The binder covered a surface of the Myroides DUF5606 domain-containing protein where nonpolar side chains from several strands lay among loops and short helical stretches bearing polar and charged groups. It was a helical minibinder of 91 residues.

Target sequence: MSLEKVLAISGKPGLFELIVQTRTGFIAESLVDGKRSTVGLKNNVSLLSEISIYTHEGEIKLFDVFKNIATKENNGEAISHKASDPELVAYFQEVLPNYDSERVYNSDIKKVLNWYNIVQKRGLIQEAFQEAVEESK

Starting binder sequence: SALERLLDWLRRHGPFELRFEEEELAREFGEEAVEIAKKYRMYLALAKLLPGADEEIVRMIREEFRDRPRLAEGLIELVREYRERKRRERQ

Computed backbone of the complex, before any changes:
């Protein structure tokens, strides 16, 4: 599985992988607990590979923000999304110094950091960015 | 027309922001438009993740909206535009 296949589903905690298409949607598997559920046309889904984050100089892809976190943490975990708001803001400013704080809410920062840690624990950060590390040597 | 305005909104805004702005969409186009946008986001996800599934996606859209064929064909066009854009971005 790769980052390109990762989904978020509104109202469902965590992140998901599409397993198989059904007539009206698909079967998803949680990256957190491995449980499968049906996702239908009334669910609101987001494909993480298509999400962008606002900056003062335009938009940056979510996965480029993930790459910045991975570089800072040597492919390790980010700060816990349960840290205090000032800690989260300071952390995110190191990762993306020009982010547009009028359009990116603290709740958005928590979401991004939680998502990073979920995919990092599944080994997806190392798989996604290992090619760049190998080329640098 | 209202249909054309909704299809243009879906084309311009896309479902690719960190937050989906349901309240704005409902205020401008009504609650049914929110449900249409959610289904559209589902169709885009399938189109991106299942590269051989075009006929199946088209059948899903036509079945779901068979009482509203102009809406169905508009959504199919939007999904095809998305897939073509993503093909060009990978090349």
């Amino acid at each position: 599985m790769s980052l390109e296949k990762v989904l978020a589903i509104s109202g469902k905690p965590g992140l998901f992988e599409l397993i198989v298409q059904t007539r009206t949607g698909f079967i998803a598997e949680s990256l957190v607990d491995g449980k499968r559920s049906t996702v239908g046309l009334k669910n609101n889904v987001s494909l993480l590979s298509e999400i962008s984050i606002y900056t003062h100089e335009g938009e940056i892809k979510l996965f480029d923000v993930f790459k910045n976190i991975a570089t800072k943490e040597n492919n390790g975990e980010a700060i816990s999304h349960k840290a205090s708001d000032p800690e989260l803001v300071a952390y995110f400013q190191e990762v993306l110094p020009n982010y547009d704080s009028e359009r990116v809410y603290n709740s958005d920062i928590k979401k991004v950091l939680n998502w990073y840690n979920i995919v990092q624990k599944r080994g997806l950060i190392q798989e996604a960015f290992q090619e760049a590390v190998e080329e640098s040597k | 027309s209202a249909l054309e305005r909704l299809l243009d909104w879906l084309r311009r805004h896309g479902p690719f922001e960190l937050r989906f702005e349901e309240e704005e969409l409902a205020r401008e186009f009504g609650e049914e438009a929110v449900e249409i946008a959610k289904k559209y986001r589902m169709y885009l996800a399938l189109a991106k993740l299942l590269p051989g599934a075009d006929e199946e996606i088209v059948r899903m859209i036509r079945e779901e909206f068979r009482d509203r064929p102009r809406l169905a064909e508009g959504l199919i066009e939007l999904v095809r535009e998305y897939r073509e854009r993503k093909r060009r971005e990978r090349q």

Every structure and outcome described here came from computational prediction, and none from experiment. Each trial made one or more replacements in the incumbent, the best binder found up to that point.

## Trial 1: R19→K

The binder with R19→K was predicted to bind less avidly than the starting design. In helix 2, the arginine had formed a salt bridge with target D108 and a hydrogen bond to the backbone of target R103. Lysine kept only the packing against target Y105, suggesting that positive charge alone could not substitute here for arginine's branched guanidinium group.

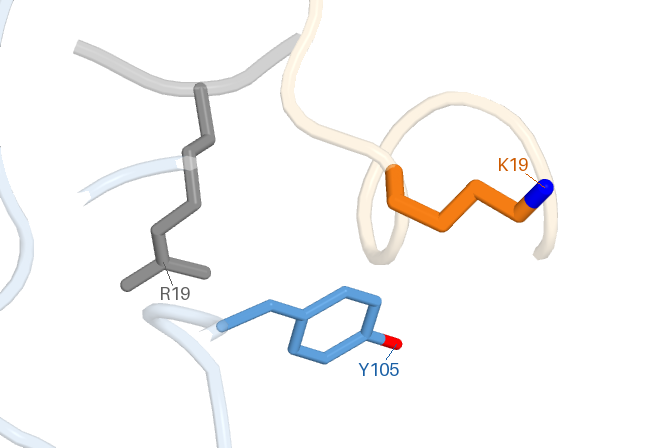
R19→K beside target Y105, with the old binder laid onto the new pose, the old side chain gray, the new one orange and the target residue blue. Throughout, dashed lines are the polar contacts of just the one model drawn; the text counts only contacts that most of the models share.

## Trial 2: L18→F/F20→N/E56→T

Following L18→F/F20→N/E56→T, the binder was expected to bind less tightly. The pose shifted. At loop position 18, phenylalanine retained most of leucine's neighbours but lost target W115, while position 20 exchanged target N44 for R103. Binder T56 gained a hydrogen bond to target Q21, but binder R19 lost its bond to the target backbone. No single replacement could be blamed.

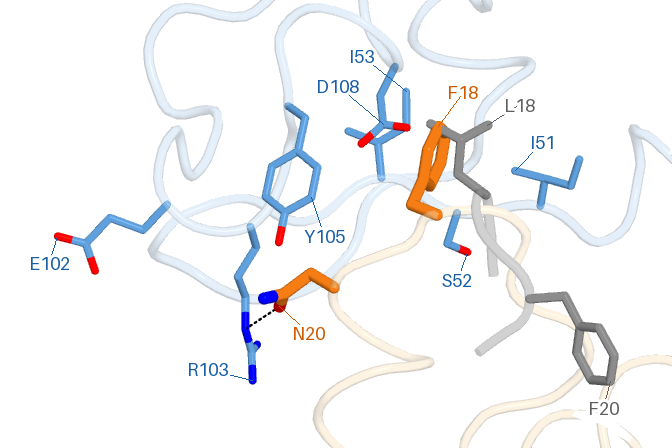
L18→F and F20→N with target I51, I53, R103 and D108.

## Trial 3: L46→F/M60→Y

When L46→F/M60→Y was introduced, predicted binding weakened. Both rings found partners: F46 in helix 3 rested against target F26, and Y60 in helix 4 hydrogen-bonded to the backbone of target T22. However, binder K39 left target L41, and binder R41 lost its bond to the backbone of target V45. The added bulk may have disturbed these existing contacts.

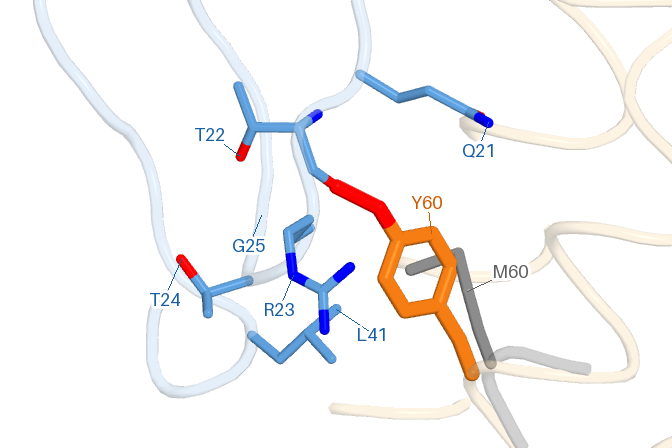
M60→Y with target T22, R23, T24 and L41.

## Trial 4: R19→V

The R19→V variant was predicted to bind far less tightly than the incumbent. Valine still touched target D108 but, being short and uncharged, formed no salt bridge and reached neither target R103 nor Y105. Binder R41 also lost hydrogen bonds to target N44 and V45, so the damage appeared to spread beyond the replaced residue.

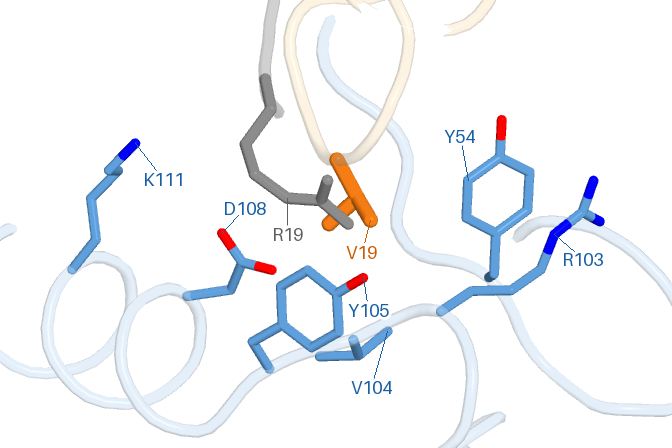
R19→V with target R103, Y105 and D108.

## Trial 5: M42→L

Modelling M42→L suggested better binding. Methionine in helix 3 had lain against target F26, V39, G40 and L41, and leucine kept all but V39. With no new contact, the gain had no evident cause, although a less flexible side chain may give up less freedom on burial. This variant became the incumbent.

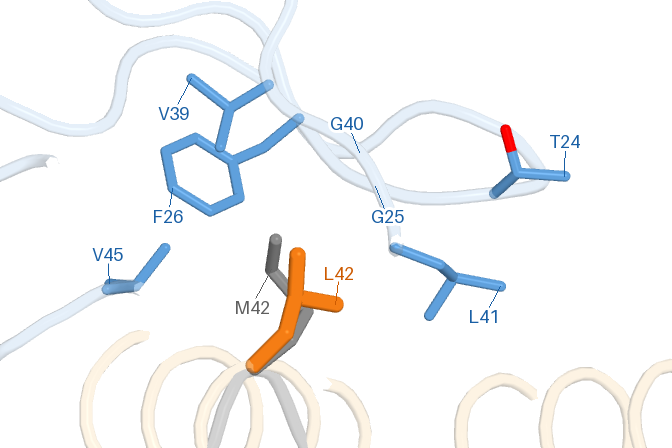
M42→L with target F26, V39, G40 and L41.

## Trial 6: E17→F/R19→K/Y43→L

The binder with E17→F/R19→K/Y43→L was predicted to outbind the incumbent. Loop residue E17 had sat near the like-charged target E59, whereas phenylalanine made no lasting contact. Binder L43 preserved the packing on target L41, and binder E21 gained a hydrogen bond to target Y54, though it also approached E59. K19 again gave up arginine's polar contacts. Since R19→K alone had been unfavorable, its companions probably compensated, perhaps by relieving repulsion at position 17. All three were carried forward.

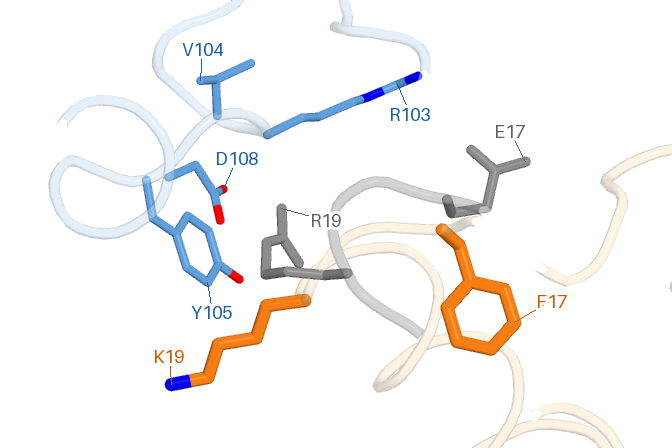
R19→K and E17→F with target R103, Y105 and D108.

## Trial 7: F16→V/A45→M/E56→V

With F16→V/A45→M/E56→V, the binder was expected to bind far less avidly. Loop residue F16 had covered target S46, L47 and E50, and valine held none of them. Binder M45 reached target L7, F26, V45 and L47, but binder L49 lost its contact with L7. Position 56 remained peripheral. Loss of the ring, crowding by methionine, or both could have been responsible.

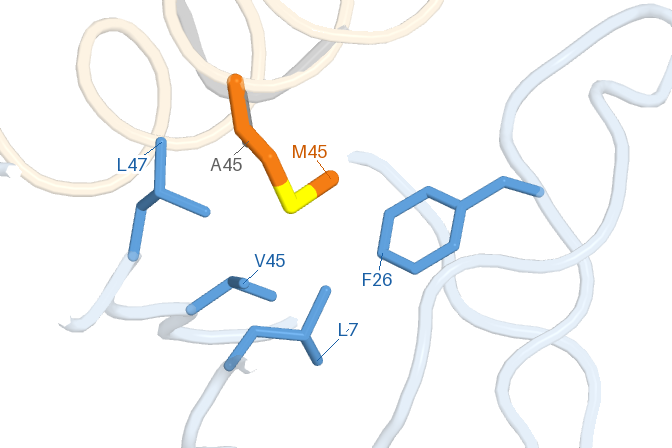
A45→M with target L7, F26, V45 and L47.

## Trial 8: K19→R/F20→R/L42→A

After K19→R/F20→R/L42→A, computed binding was weaker. The restored R19 did not recover its salt bridge and instead lay near target K111, while R20 traded packing on target Y54 and R103 for a like-charge approach to R103. Alanine at 42 reached only target L41. Both repulsion and an underfilled nonpolar patch were plausible costs.

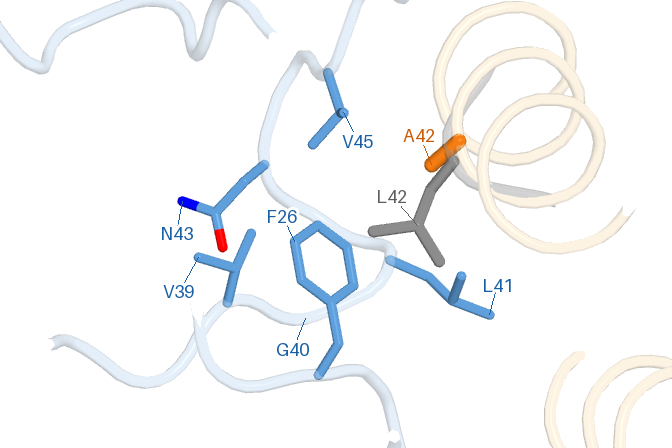
L42→A with target F26, V39, G40 and L41.

## Trial 9: F16→K/L46→F/Y82→E

Introducing F16→K/L46→F/Y82→E greatly weakened predicted binding. K16 formed a salt bridge with target E59 but abandoned the surface that phenylalanine had covered. In helix 5, Y82 had packed against target E50 and hydrogen-bonded to it; glutamate, sharing that residue's charge, did neither. Binder F46 added contact with target L18, apparently too little to offset the losses around E50.

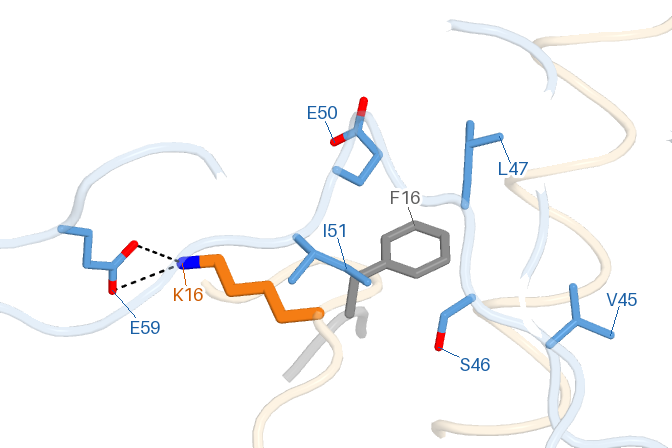
F16→K with target S46, L47, E50 and E59.

## Trial 10: R41→Y/L42→V

The R41→Y/L42→V variant was expected to bind less tightly than the incumbent. Tyrosine lost arginine's hydrogen bond to target N44 and merely grazed V45. Valine gained target V45 but no longer reached V39 or G40. These adjacent helix 3 positions seemed to prefer a long hydrogen-bond donor and a longer aliphatic group, although their effects were not separated.

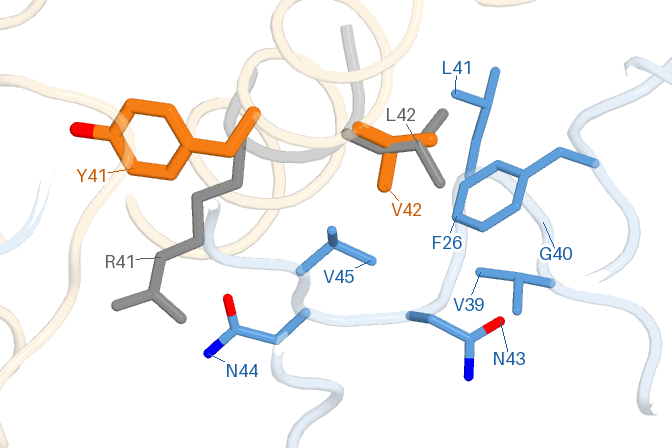
R41→Y and L42→V with target F26, L41, N44 and V45.

## Trial 11: K38→H/L44→A

The calculation for K38→H/L44→A pointed to better binding. Lysine in helix 3 had simply rested against target N44, whereas histidine also hydrogen-bonded to it, and binder R41 regained a bond to target S46. An imidazole ring can donate or accept a hydrogen bond, which suits an asparagine partner. Binder position 44 had no persistent target contact before or after, but an indirect contribution remained possible. Both replacements were carried forward.

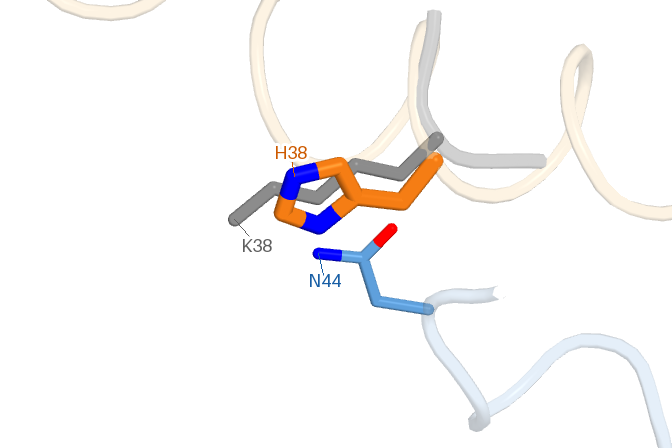
K38→H beside target N44.

## Trial 12: F16→L

The binder with F16→L fell far short of the incumbent in predicted binding. Leucine touched target E50 and I51 but left S46 and L47, and binder R41 lost its bond to the backbone of target V45. Made alone, this replacement suggested that position 16 needed the breadth of an aromatic ring as well as nonpolar character.

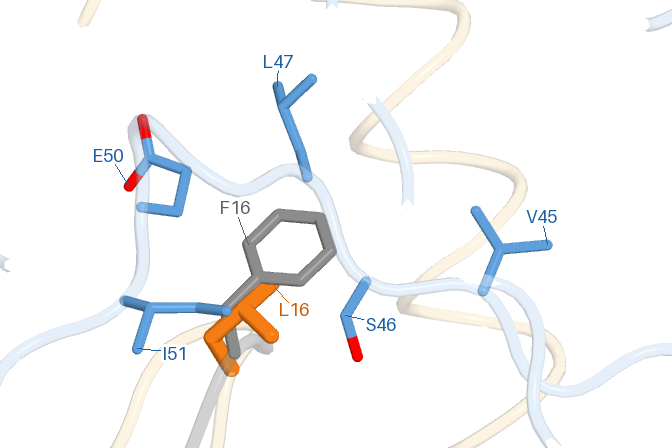
F16→L with target S46, L47, E50 and I51.

## Trial 13: L18→Q/E22→T

The binder carrying L18→Q/E22→T was predicted to bind less avidly. By now, L18 and E22 only skimmed the target. Glutamine added hydrogen bonds to target E59 and the S52 backbone and lay against Y54, while threonine made no lasting contact. Binder K19 gained a salt bridge with target D108, but binder E21 lost target Y54 and binder F20 lost target Y105. The new interactions may have been worth less than those displaced.

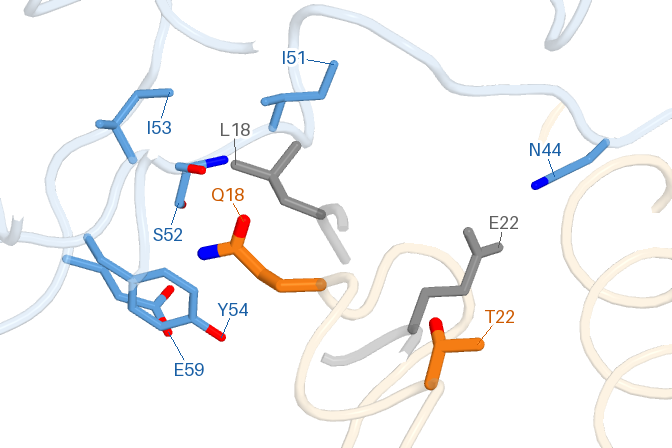
L18→Q and E22→T with target N44, S52, Y54 and E59.

## Trial 14: F20→D/H38→R/L42→N

Following F20→D/H38→R/L42→N, modelled binding was much weaker. Aspartate gave up the ring's packing on target R103 and Y105, and arginine lost histidine's hydrogen bond to target N44. Asparagine bonded to the target backbone at G40, L41, N43 and V45 but withdrew from F26 and V39. Burying an amide means stripping away its water, a cost those bonds may not have repaid, though all three replacements could have contributed.

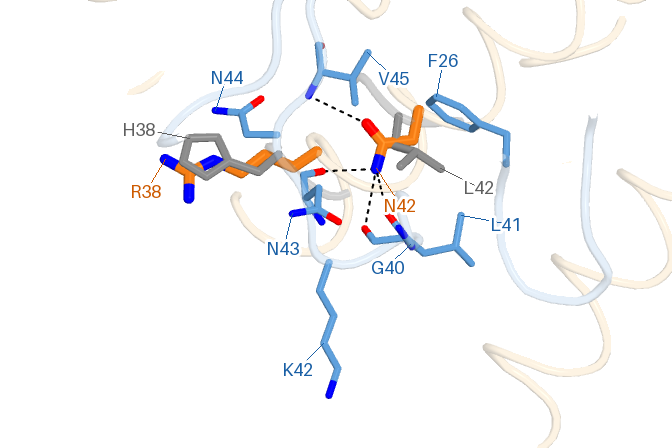
L42→N and H38→R with target G40, L41, N43, N44 and V45.

## Trial 15: F20→R

When F20→R was made in the incumbent, predicted binding declined. Arginine in helix 2 stayed against target R103 and hydrogen-bonded to the backbone of target E102, but lost Y105. Binder R41 also lost its bonds to target V45 and S46. A neutral ring seemed the better partner for the flat groups of the target's arginine and tyrosine.

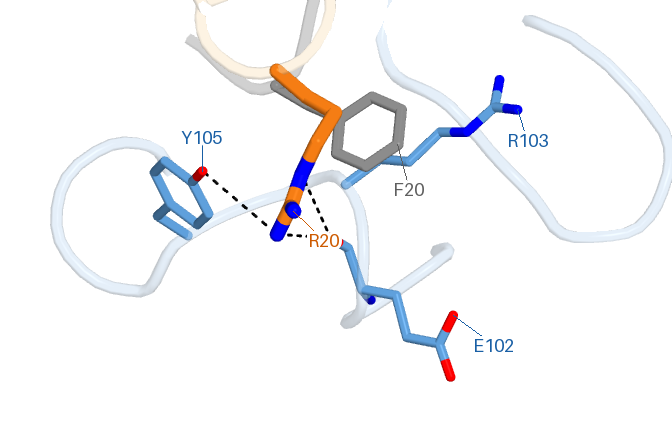
F20→R with target E102, R103 and Y105.

## Trial 16: K39→H/R41→M/M60→L

The K39→H/R41→M/M60→L variant was expected to bind far less tightly. Binder H39 and L60 kept their predecessors' partners. Methionine, however, could not reproduce arginine's hydrogen bonds to target N44, S46 and the V45 backbone, and binder L42 slipped from target V39 and G40. The lost polar network was the likeliest cause, although R41→M was never tested alone.

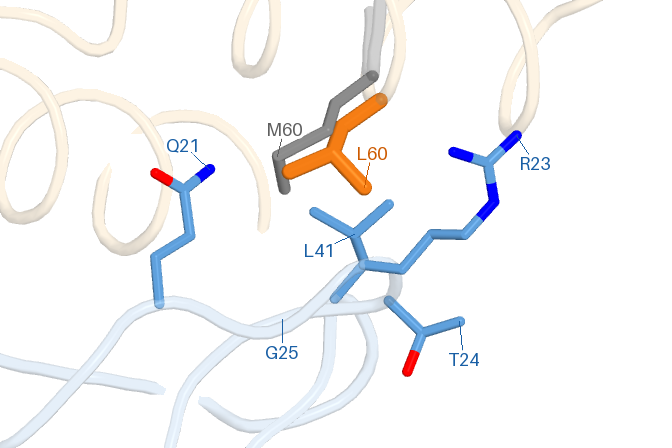
M60→L with target T24 and L41.

## Trial 17: E64→I

Modelling E64→I indicated much poorer binding. Both side chains, in helix 4, lay against target L41, so the local contacts did not explain the result. Elsewhere, binder R41 lost its hydrogen bonds to target V45 and S46, and binder L42 lost target V39, hinting at an indirect disturbance of helix 3.

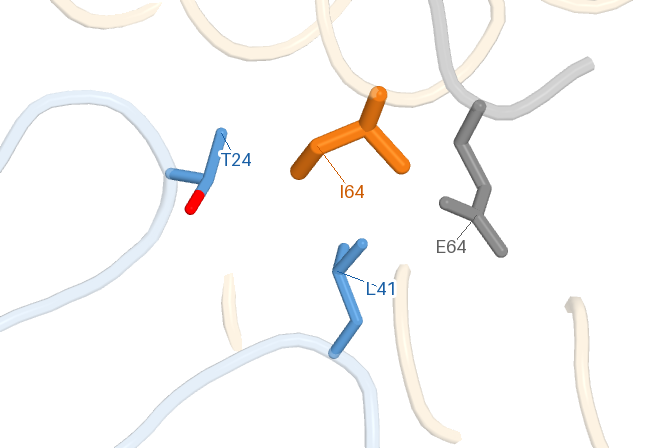
E64→I with target T24 and L41.

## The final design

The best design was the incumbent from trial 11, which carried E17→F/R19→K/K38→H/M42→L/Y43→L/L44→A. It was predicted to bind far better than the starting design, and its interface was modelled with confidence.

Final binder sequence: SALERLLDWLRRHGPFFLKFEEEELAREFGEEAVEIAHKYRLLAALAKLLPGADEEIVRMIREEFRDRPRLAEGLIELVREYRERKRRERQ

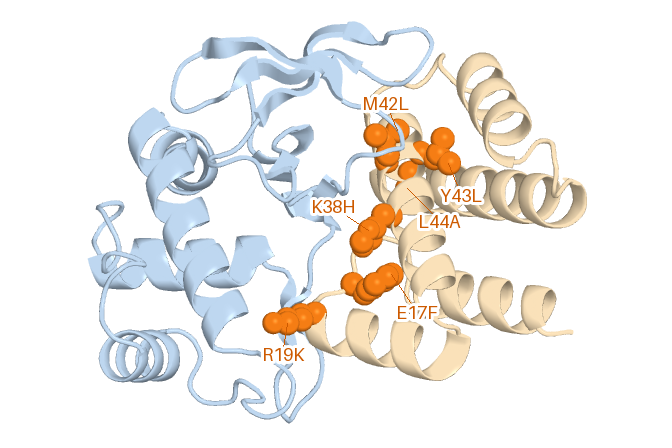
The whole final complex, with the target pale blue, the binder pale orange and the side chains that differ from the start as orange spheres.

The predictions favored an interface built around binder helix 3. Leucine was the best residue tried at position 42, against target F26, V39, G40, L41 and V45, and binder L43, L46 and L49 extended this nonpolar face. Beside it, binder H38 and R41 supplied hydrogen bonds to the target stretch from N44 to S46. Outside that helix, the predictions favored phenylalanine at 16, over target S46, L47 and E50, and at 20, against target R103 and Y105. Binder K48, Y82 and K86 gave target E50 complementary charges and a hydrogen bond. Position 19 did best with a long, basic side chain, and glutamate was strongly preferred to isoleucine at 64.

The clearest replacements to avoid were smaller aliphatic groups at 16 or 19, arginine at 20 and isoleucine at 64. Combined trials also argued, less directly, against small or polar residues at 42, removing the arginine at 41 and placing an acid at 82. New hydrogen bonds generally brought no predicted benefit when established packing was lost along with them.